# A nanobody interface on a bacterial HEPN protein

The target was a bacterial HEPN domain-containing protein, and the sequence used may represent just one of its domains. The site considered here lay mostly on its helices.

Target sequence: MNLLTLEWVEKAEGDLVTARREYHARKSPNYDAVCFHTQQAAEKYLKAFLQERGNPIPRVHSLIELLAIISNHDASFMLIQADLNLMEGYGVQFRYPGFSADKAEAKAALLAAERVCSFVRVKLNL

Starting nanobody sequence: DVQLQASGGGSVQAGGSLRLSCVASQNVVRIGIMGWYRQVPGSQRERVALIYDDRTDYAGSVEGRFTISRDNAKNSIYLQMNNLKPEDSAVYYCRAENSYVYWGQGTQVTVSS

Computed backbone of the complex, before any changes:
Amino acid sequence: MNLLTLEWVEKAEGDLVTARREYHARKSPNYDAVCFHTQQAAEKYLKAFLQERGNPIPRVHSLIELLAIISNHDASFMLIQADLNLMEGYGVQFRYPGFSADKAEAKAALLAAERVCSFVRVKLNL
Amino acid sequence: DVQLQASGGGSVQAGGSLRLSCVASQNVVRIGIMGWYRQVPGSQRERVALIYDDRTDYAGSVEGRFTISRDNAKNSIYLQMNNLKPEDSAVYYCRAENSYVYWGQGTQVTVSS
């Protein structure tokens, strides 16, 4: 496996660990942070896939744009489209004043991220 | 090593239905990417339907007519094919992906006018 691919995976796993830890925090969990870090984990895993394929890493942060690029090479990534849509929506929505994630939304984002990260691990033979 | 056994093919008239089954020899249906591909002679295998966890994906030509499902206890996946058309005639292959890609031997589906 390419060393740069492993660096992307390590960074993504760090975001996933942070999201899990924050979701289970005993005092004042920050559910907006859960949604942010789940989106970051997914983005980095998708970039890890592109890195391992030898594709240029696009300078985009949108999960849906990354999916469009990747699905041209591997249509099976459409299996995670709904999870990516959910995380992208939350990642945008909960950055702004007046919008905060609740526990159920954070749980949905975390579950979506777990499915996406597990899917990409299969693709990377991890 | 994973072995996949596909069955349930046959001949039907257009508008009919068939249900394909695929049994895996190891516990791959729960944790892997499973699916169905089909091939007509002289063409490449084309994706029909995939399932991973609780997510499904369908080729546009079969969406709304075909349904993929799984039974983890029987280590099996299924393809319910409704409103069959002559262009659905092909050999249907079960596929599993985890660390490697595994193919079944295929089952013939023939749809007559």

The site comprised the target's helical residues S76, M78, L79, A82, D83, R115, S118, F119, V122 and K123, plus N125 in a loop. Numbering runs sequentially along each chain and follows no antibody scheme.

All structures and binding effects described here came from computation, not from experiment. Each design was made from, and compared with, the best one so far, called the baseline. Every replacement was in one of the nanobody's binding loops, CDR1, CDR2 or CDR3. The model could not place the starting nanobody on the target with any confidence.

## Across the three binding loops

The first design, I33M in CDR1, was predicted to diminish binding. Methionine is about as hydrophobic as isoleucine, but it is longer, unbranched and more flexible. With no reliable placement before or after the replacement, there were no contacts to explain the decline. The starting sequence remained the baseline.

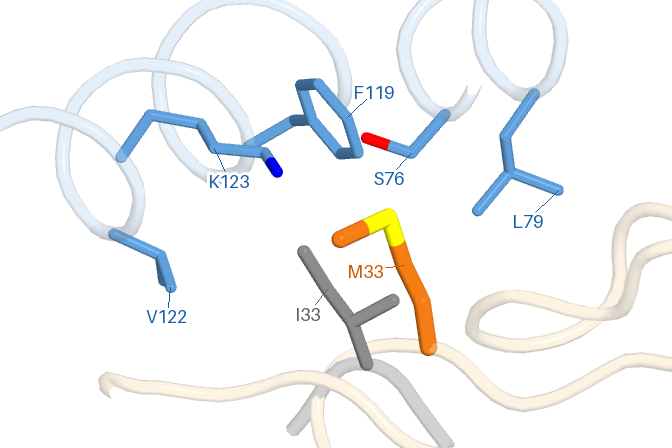
I33M is shown near target residues F119, V122 and K123, with the old side chain in gray, the new one in orange and the target's residues in blue. These views use one predicted model apiece and draw its polar contacts as dashes; a bond that most other predictions lack is treated as absent in the text.

Pairing L50F in CDR2 with E97L in CDR3 gave a design that was predicted to bind worse. One replacement enlarged a hydrophobic side chain and the other removed a negative charge. The binding mode stayed unresolved, so making these positions more hydrophobic brought no evident benefit, and neither replacement was kept.

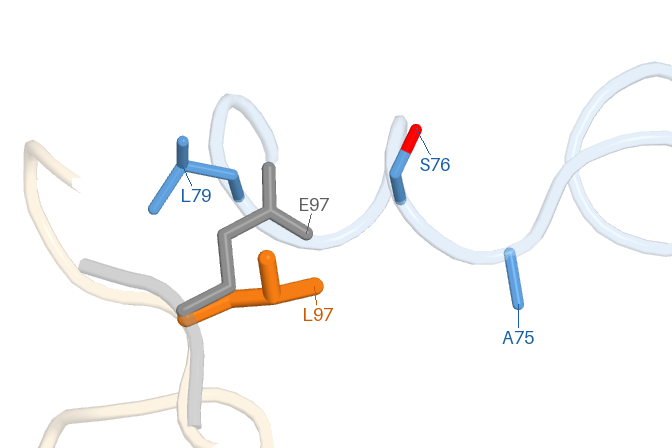
E97L is shown with target residues A75, S76 and L79, with the old binder overlaid on the new pose.

With D57Y in CDR2 and E97D in CDR3, the nanobody was less likely to bind, by the model. An aromatic ring took the place of a small acid at 57, while the acid at 97 became one carbon shorter. Again no dependable contacts emerged to account for the result, and the baseline stood.

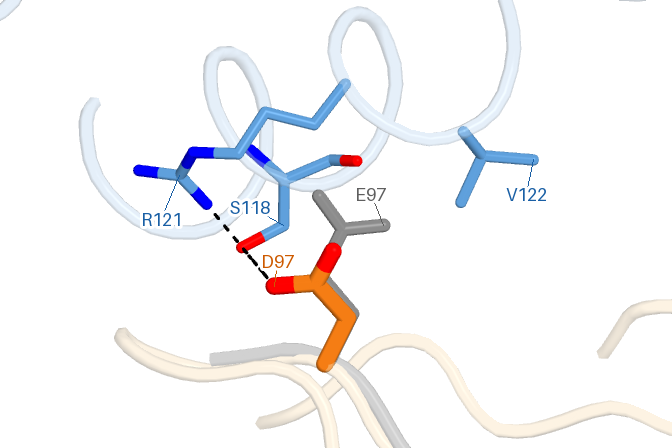
E97D is shown with target residues S118, R121 and V122, with the old binder overlaid on the new pose.

Y52F in CDR2, together with N98T in CDR3, was predicted to boost binding greatly. Where there had been no trustworthy arrangement, the nanobody now settled onto the site. Its F52 lay against the target's L79, R115, S118 and F119, while its T98 only grazed V122.

Phenylalanine is tyrosine without the hydroxyl group. Burying a hydroxyl is costly unless it finds a hydrogen-bond partner, so the plain ring may have suited this partly hydrophobic surface better. The contacts made F52 the more plausible contributor, but the replacements were not tested separately. Both entered the new baseline.

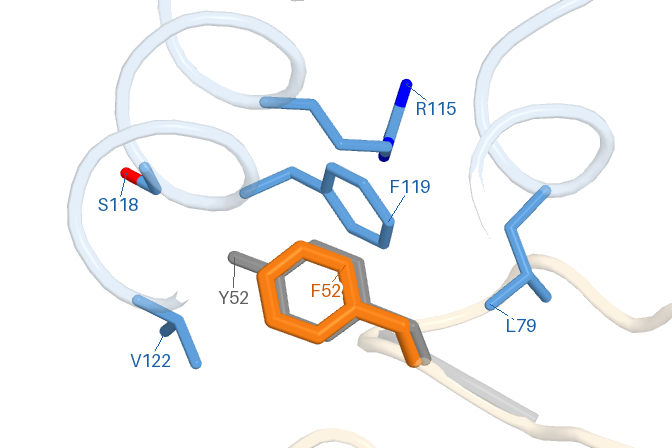
Y52F is shown among target residues L79, R115, S118, F119 and V122.

## CDR2 beside the target's L79 and R115

The CDR2 replacement I51W was predicted to bind far worse. The binder's I51 had made only glancing contact with the target's L79, and with tryptophan the model no longer found a convincing complex. In nanobodies this position usually points into the domain's own core, so the bulky ring may have disturbed the support for the loop. I51 was retained.

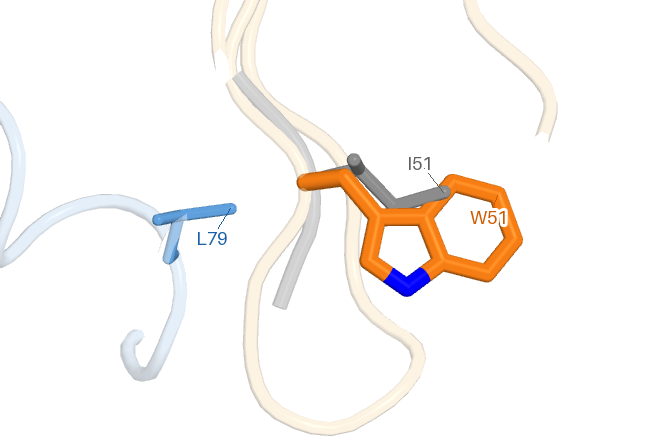
I51W is shown near the target's L79, with the variant overlaid on the baseline pose.

D57S, further along CDR2, was predicted to diminish binding sharply. Serine still rested against the target's L79, as aspartate had, but the binder's F52 lost its contact with the target's R115. The local contact therefore did not explain the result. One possibility is that the aspartate helped hold CDR2 in a shape that presented its other side chains well. The baseline kept D57.

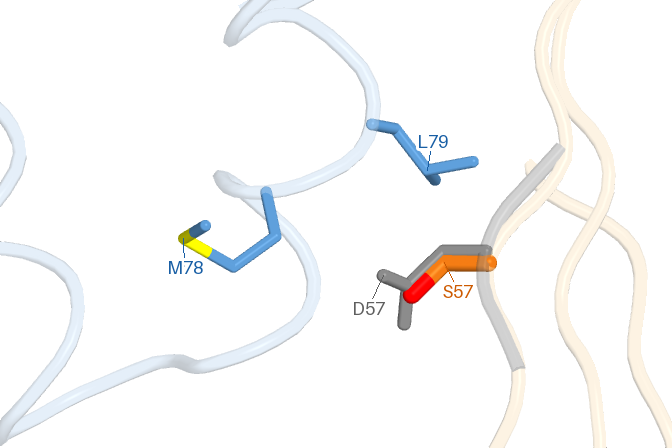
D57S is shown beside target residues M78 and L79.

A design carrying D54T was much less likely to bind, by the model. The binder's D54, in CDR2, had formed a salt bridge with the target's R115, a close pairing of opposite charges. Threonine is polar but neutral and cannot make such a pair, and the placement of the whole nanobody became uncertain. Because this replacement was made alone, it gave fairly direct evidence for the value of the aspartate, which stayed.

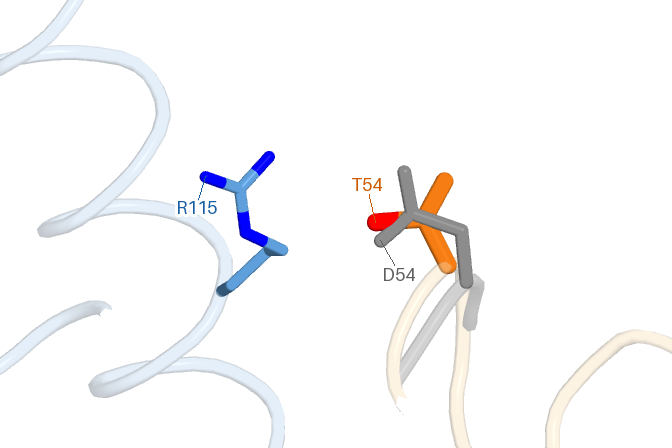
D54T is shown beside the target's R115.

## Where CDR1 and CDR2 meet the helices

Combining I33L in CDR1 with L50V in CDR2 was predicted to diminish binding severely. In the baseline, the binder's I33 sat against the target's F119, V122 and K123, and its L50 against S76 and L79. The variant had no well-defined position on the target. Both replacements preserved hydrophobic character, but one moved a branch point and the other shortened the side chain. This suggested that shape mattered at one or both positions, and the pair was dropped.

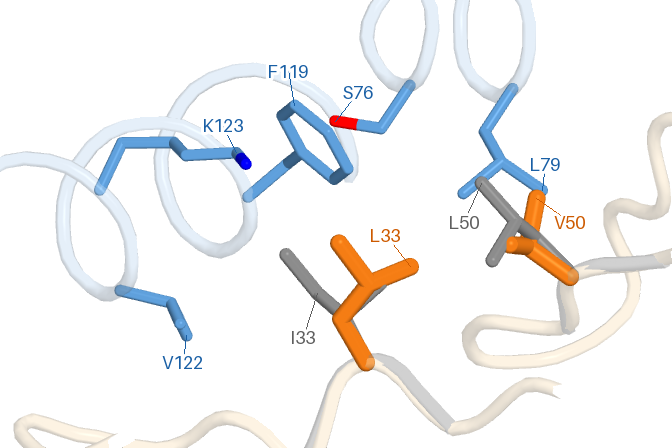
I33L and L50V are shown with target residues S76, L79, F119, V122 and K123, with the variant overlaid on the baseline pose.

On its own, F52I in CDR2 gave a nanobody predicted to bind much worse. The phenylalanine ring had spanned the target's L79, R115, S118 and F119, whereas isoleucine left the model unable to settle on a complex. A smaller, branched side chain probably could not cover the same surface as a flat ring, however hydrophobic it was. F52 remained in the baseline.

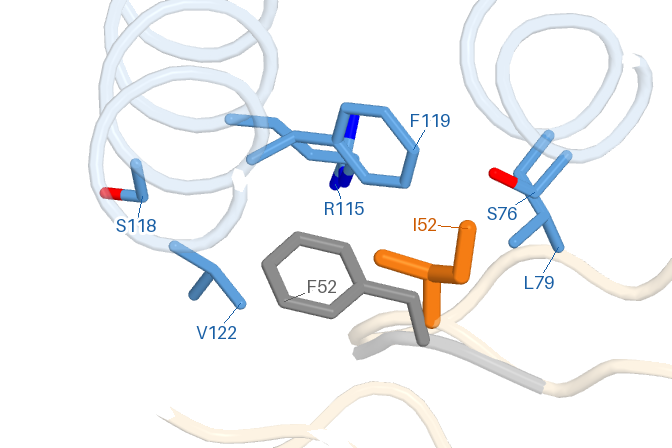
F52I is shown among target residues L79, R115, S118 and F119, with the variant overlaid on the baseline pose.

The CDR2 pair L50A and D54L made the nanobody far less likely to bind, by the model. Alanine removed most of the side chain that had reached the target's S76 and L79, and leucine removed the charge that had paired with R115. No reliable docking survived. Since D54T had already shown that changing 54 could be enough, this design said little about L50 itself. It was set aside.

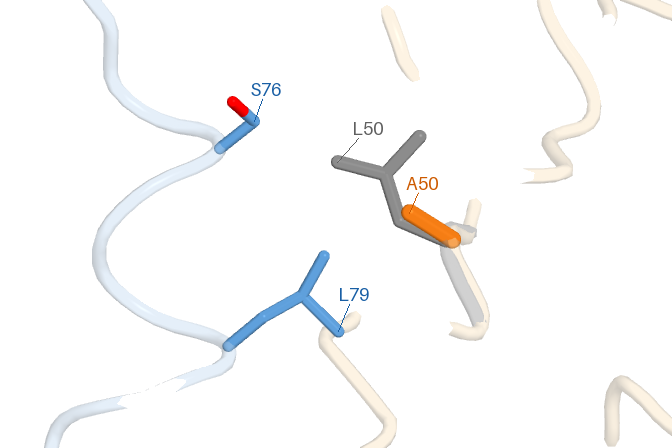
L50A is shown near target residues S76 and L79, with the variant overlaid on the baseline pose.

R55H with T56Y, neighbors in CDR2, was predicted to bind considerably worse. The binder's R55 had lain along the target's L79 and R115 and formed a salt bridge with D83, although this put it close to the like charge of R115. The binder's T56 had merely brushed L79.

After the replacements, the binding mode was unresolved. Histidine is shorter than arginine and mostly neutral, so it would be a poor partner for the target's D83, but the large tyrosine could also have interfered. Neither was adopted.

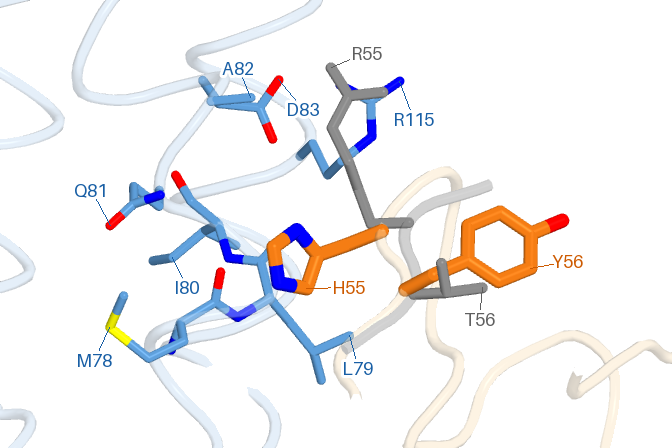
R55H and T56Y are shown near target residues L79, A82, D83 and R115, with the variant overlaid on the baseline pose.

Next came I33F in CDR1 with R55V in CDR2, a combination predicted to diminish binding greatly. The model lost confidence in where the nanobody sat. Phenylalanine may have crowded the target's F119, V122 and K123, where isoleucine had fitted. Valine could not supply the salt bridge to the target's D83, and any relief from repulsion with R115 was evidently not enough to offset the changes. The baseline was unchanged.

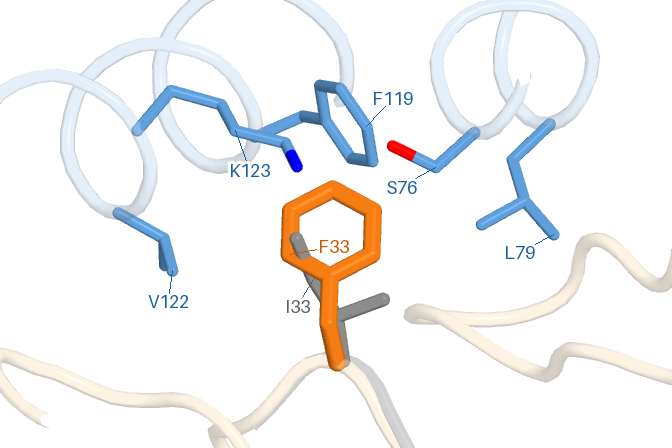
I33F is shown near target residues F119, V122 and K123, with the variant overlaid on the baseline pose.

The single CDR1 replacement I33T left the design much less likely to bind, by the model. Isoleucine's contacts with the target's F119, V122 and K123 gave way to an uncertain placement. Threonine branches at the same carbon as isoleucine but is smaller and carries a hydroxyl. Branching alone was thus insufficient, and the patch probably needed isoleucine's hydrophobic bulk as well. I33 stayed.

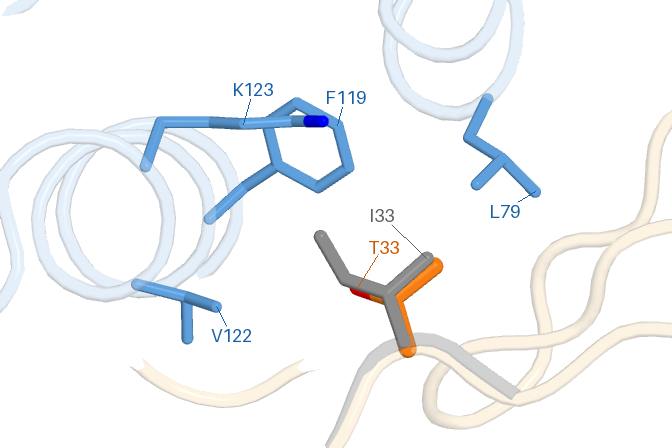
I33T is shown near target residues L79, F119, V122 and K123, with the variant overlaid on the baseline pose.

## The center and rim of the interface

Y100R in CDR3 was predicted to boost binding substantially. Neither tyrosine nor arginine touched the target consistently, and the one change noted elsewhere was that the binder's F52 lost contact with the target's L79. The contacts did not explain the gain. An indirect effect on the shape of CDR3 or on the nanobody's surface charge was possible, but remained conjecture. R100 was carried into the new baseline.

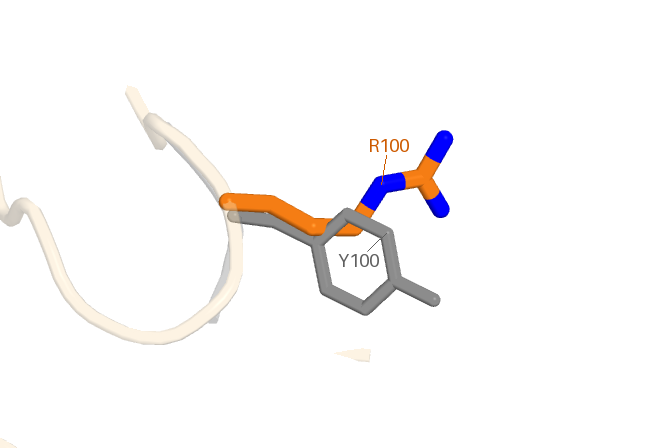
Y100R is shown with no target residue close enough to be drawn.

A design with D53W and T56L, both in CDR2, was predicted to bind far worse. The binder's D53 had both lain against the target's R115 and formed a salt bridge with it. Tryptophan spread over the target's E114, R115 and S118 but could not pair charges, while leucine at 56 touched L79 as lightly as threonine had. The lost salt bridge was the likelier cause, suggesting that broader contact was a poor substitute for it. Both replacements were discarded.

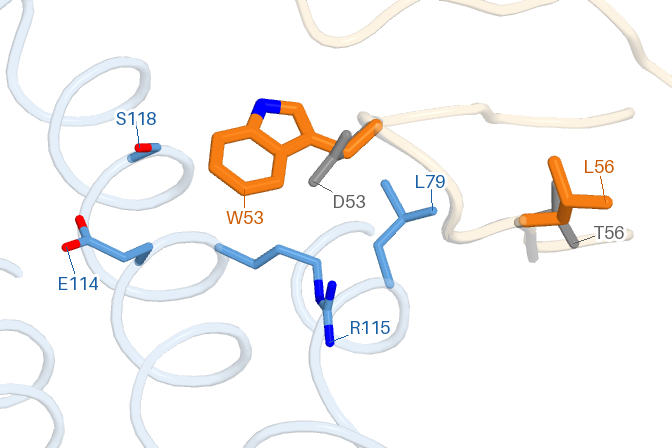
D53W and T56L are shown with target residues L79, E114, R115 and S118.

Together, F52T and R55A in CDR2 were predicted to diminish binding heavily. They removed the ring that covered the target's R115, S118 and F119, along with the arginine that lay along L79 and paired with D83. The model found no credible complex. Both new side chains were probably too short to bridge the gap, although their separate effects could not be told apart. The baseline held.

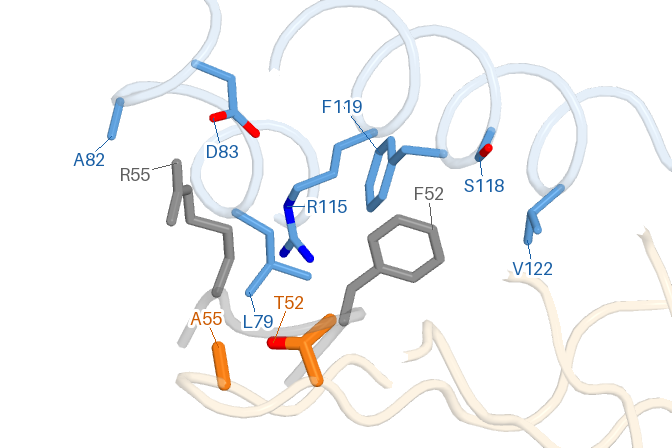
F52T and R55A are shown with target residues L79, D83, R115, S118 and F119.

Introducing I33Y in CDR1 and L50Y in CDR2 made binding far less likely, by the model. The binder's I33 had fitted against the target's F119, V122 and K123, and its L50 against S76 and L79. With the tyrosines, the nanobody could not be placed reliably. Large rings tipped with hydroxyls may have been too bulky or too polar for these spaces, and they were not kept.

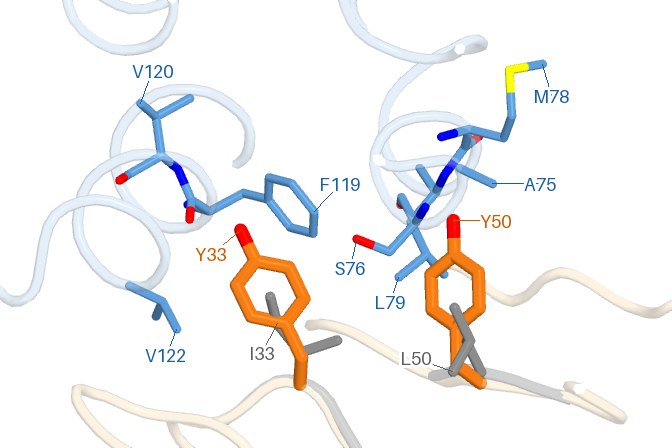
I33Y and L50Y are shown near target residues S76, L79, F119 and V122, with the variant overlaid on the baseline pose.

I31K in CDR1, combined with D53E in CDR2, was predicted to bind better. Lysine at 31 only skimmed the target's V122, as isoleucine had. Glutamate at 53 kept the salt bridge with the target's R115, though it no longer pressed against that residue as aspartate did. The longer acid may have met the arginine at a more comfortable angle, and lysine may have suited a position at the rim. Neither could be credited alone, and both joined the baseline.

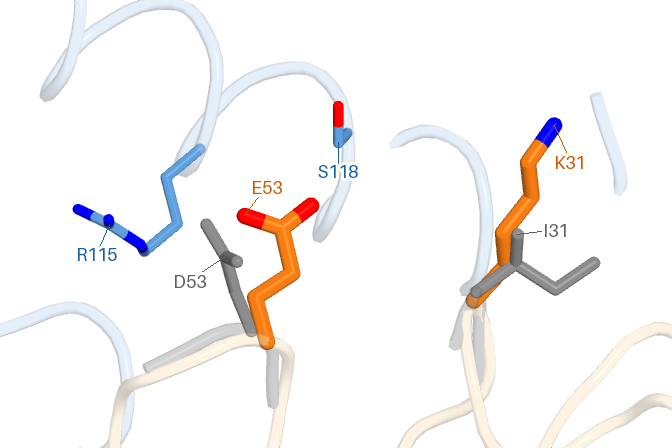
D53E and I31K are shown with target residues R115 and S118.

K31V in CDR1 with E97Q in CDR3 was predicted to diminish binding. Valine preserved the faint contact with the target's V122. Glutamine still lay against the target's K123, but made a hydrogen bond where glutamate had made a salt bridge. That weaker electrostatic pairing could explain the decline, though the return to a hydrophobic residue at 31 might also have contributed. The baseline kept K31 and E97.

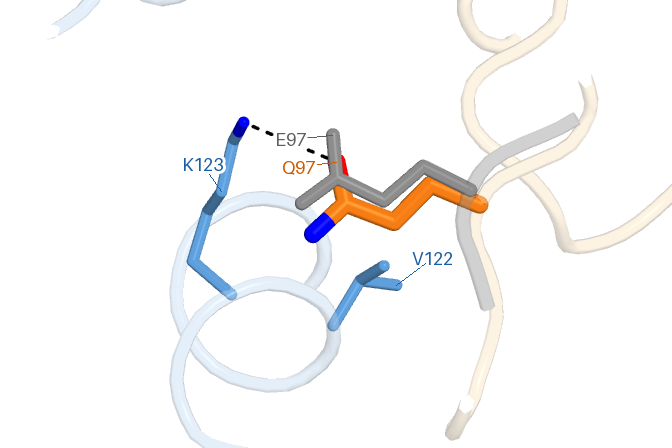
E97Q is shown beside target residues V122 and K123.

## The interface as a whole

The best design overall carried I31K, Y52F, D53E, N98T and Y100R. It was predicted to bind far better than the starting nanobody, and its interface was modelled with confidence.

Final nanobody sequence: DVQLQASGGGSVQAGGSLRLSCVASQNVVRKGIMGWYRQVPGSQRERVALIFEDRTDYAGSVEGRFTISRDNAKNSIYLQMNNLKPEDSAVYYCRAETSRVYWGQGTQVTVSS

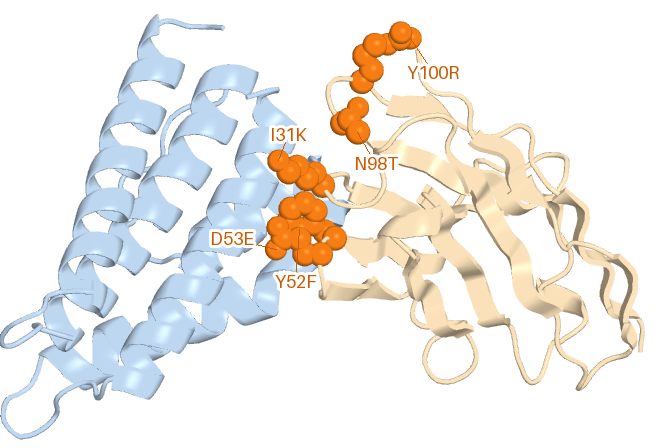
The whole final complex is shown with the target in pale blue, the binder in pale orange and the side chains that differ from the start as orange spheres.

The predictions favored a closely fitted hydrophobic center. The binder needed a plain aromatic ring at 52 over the target's R115, S118 and F119, and isoleucine at 33 against F119, V122 and K123. Leucine at 50, facing the target's S76 and L79, was also preferred, although it was only ever replaced in pairs.

Around that center, the predictions favored complementary charges: binder acids at 53 and 54 for the target's R115, arginine at 55 for D83, and glutamate at 97 for K123. The evidence was clearest at 54, the only one of these changed alone. The binder's I51, D57 and R100 were favored too, for reasons the contacts left unclear.

The changes to avoid, by these predictions, were neutralizing the salt-bridging residues, exchanging F52 for a smaller side chain, making 33 polar, and putting large rings at 33, 50 or 51.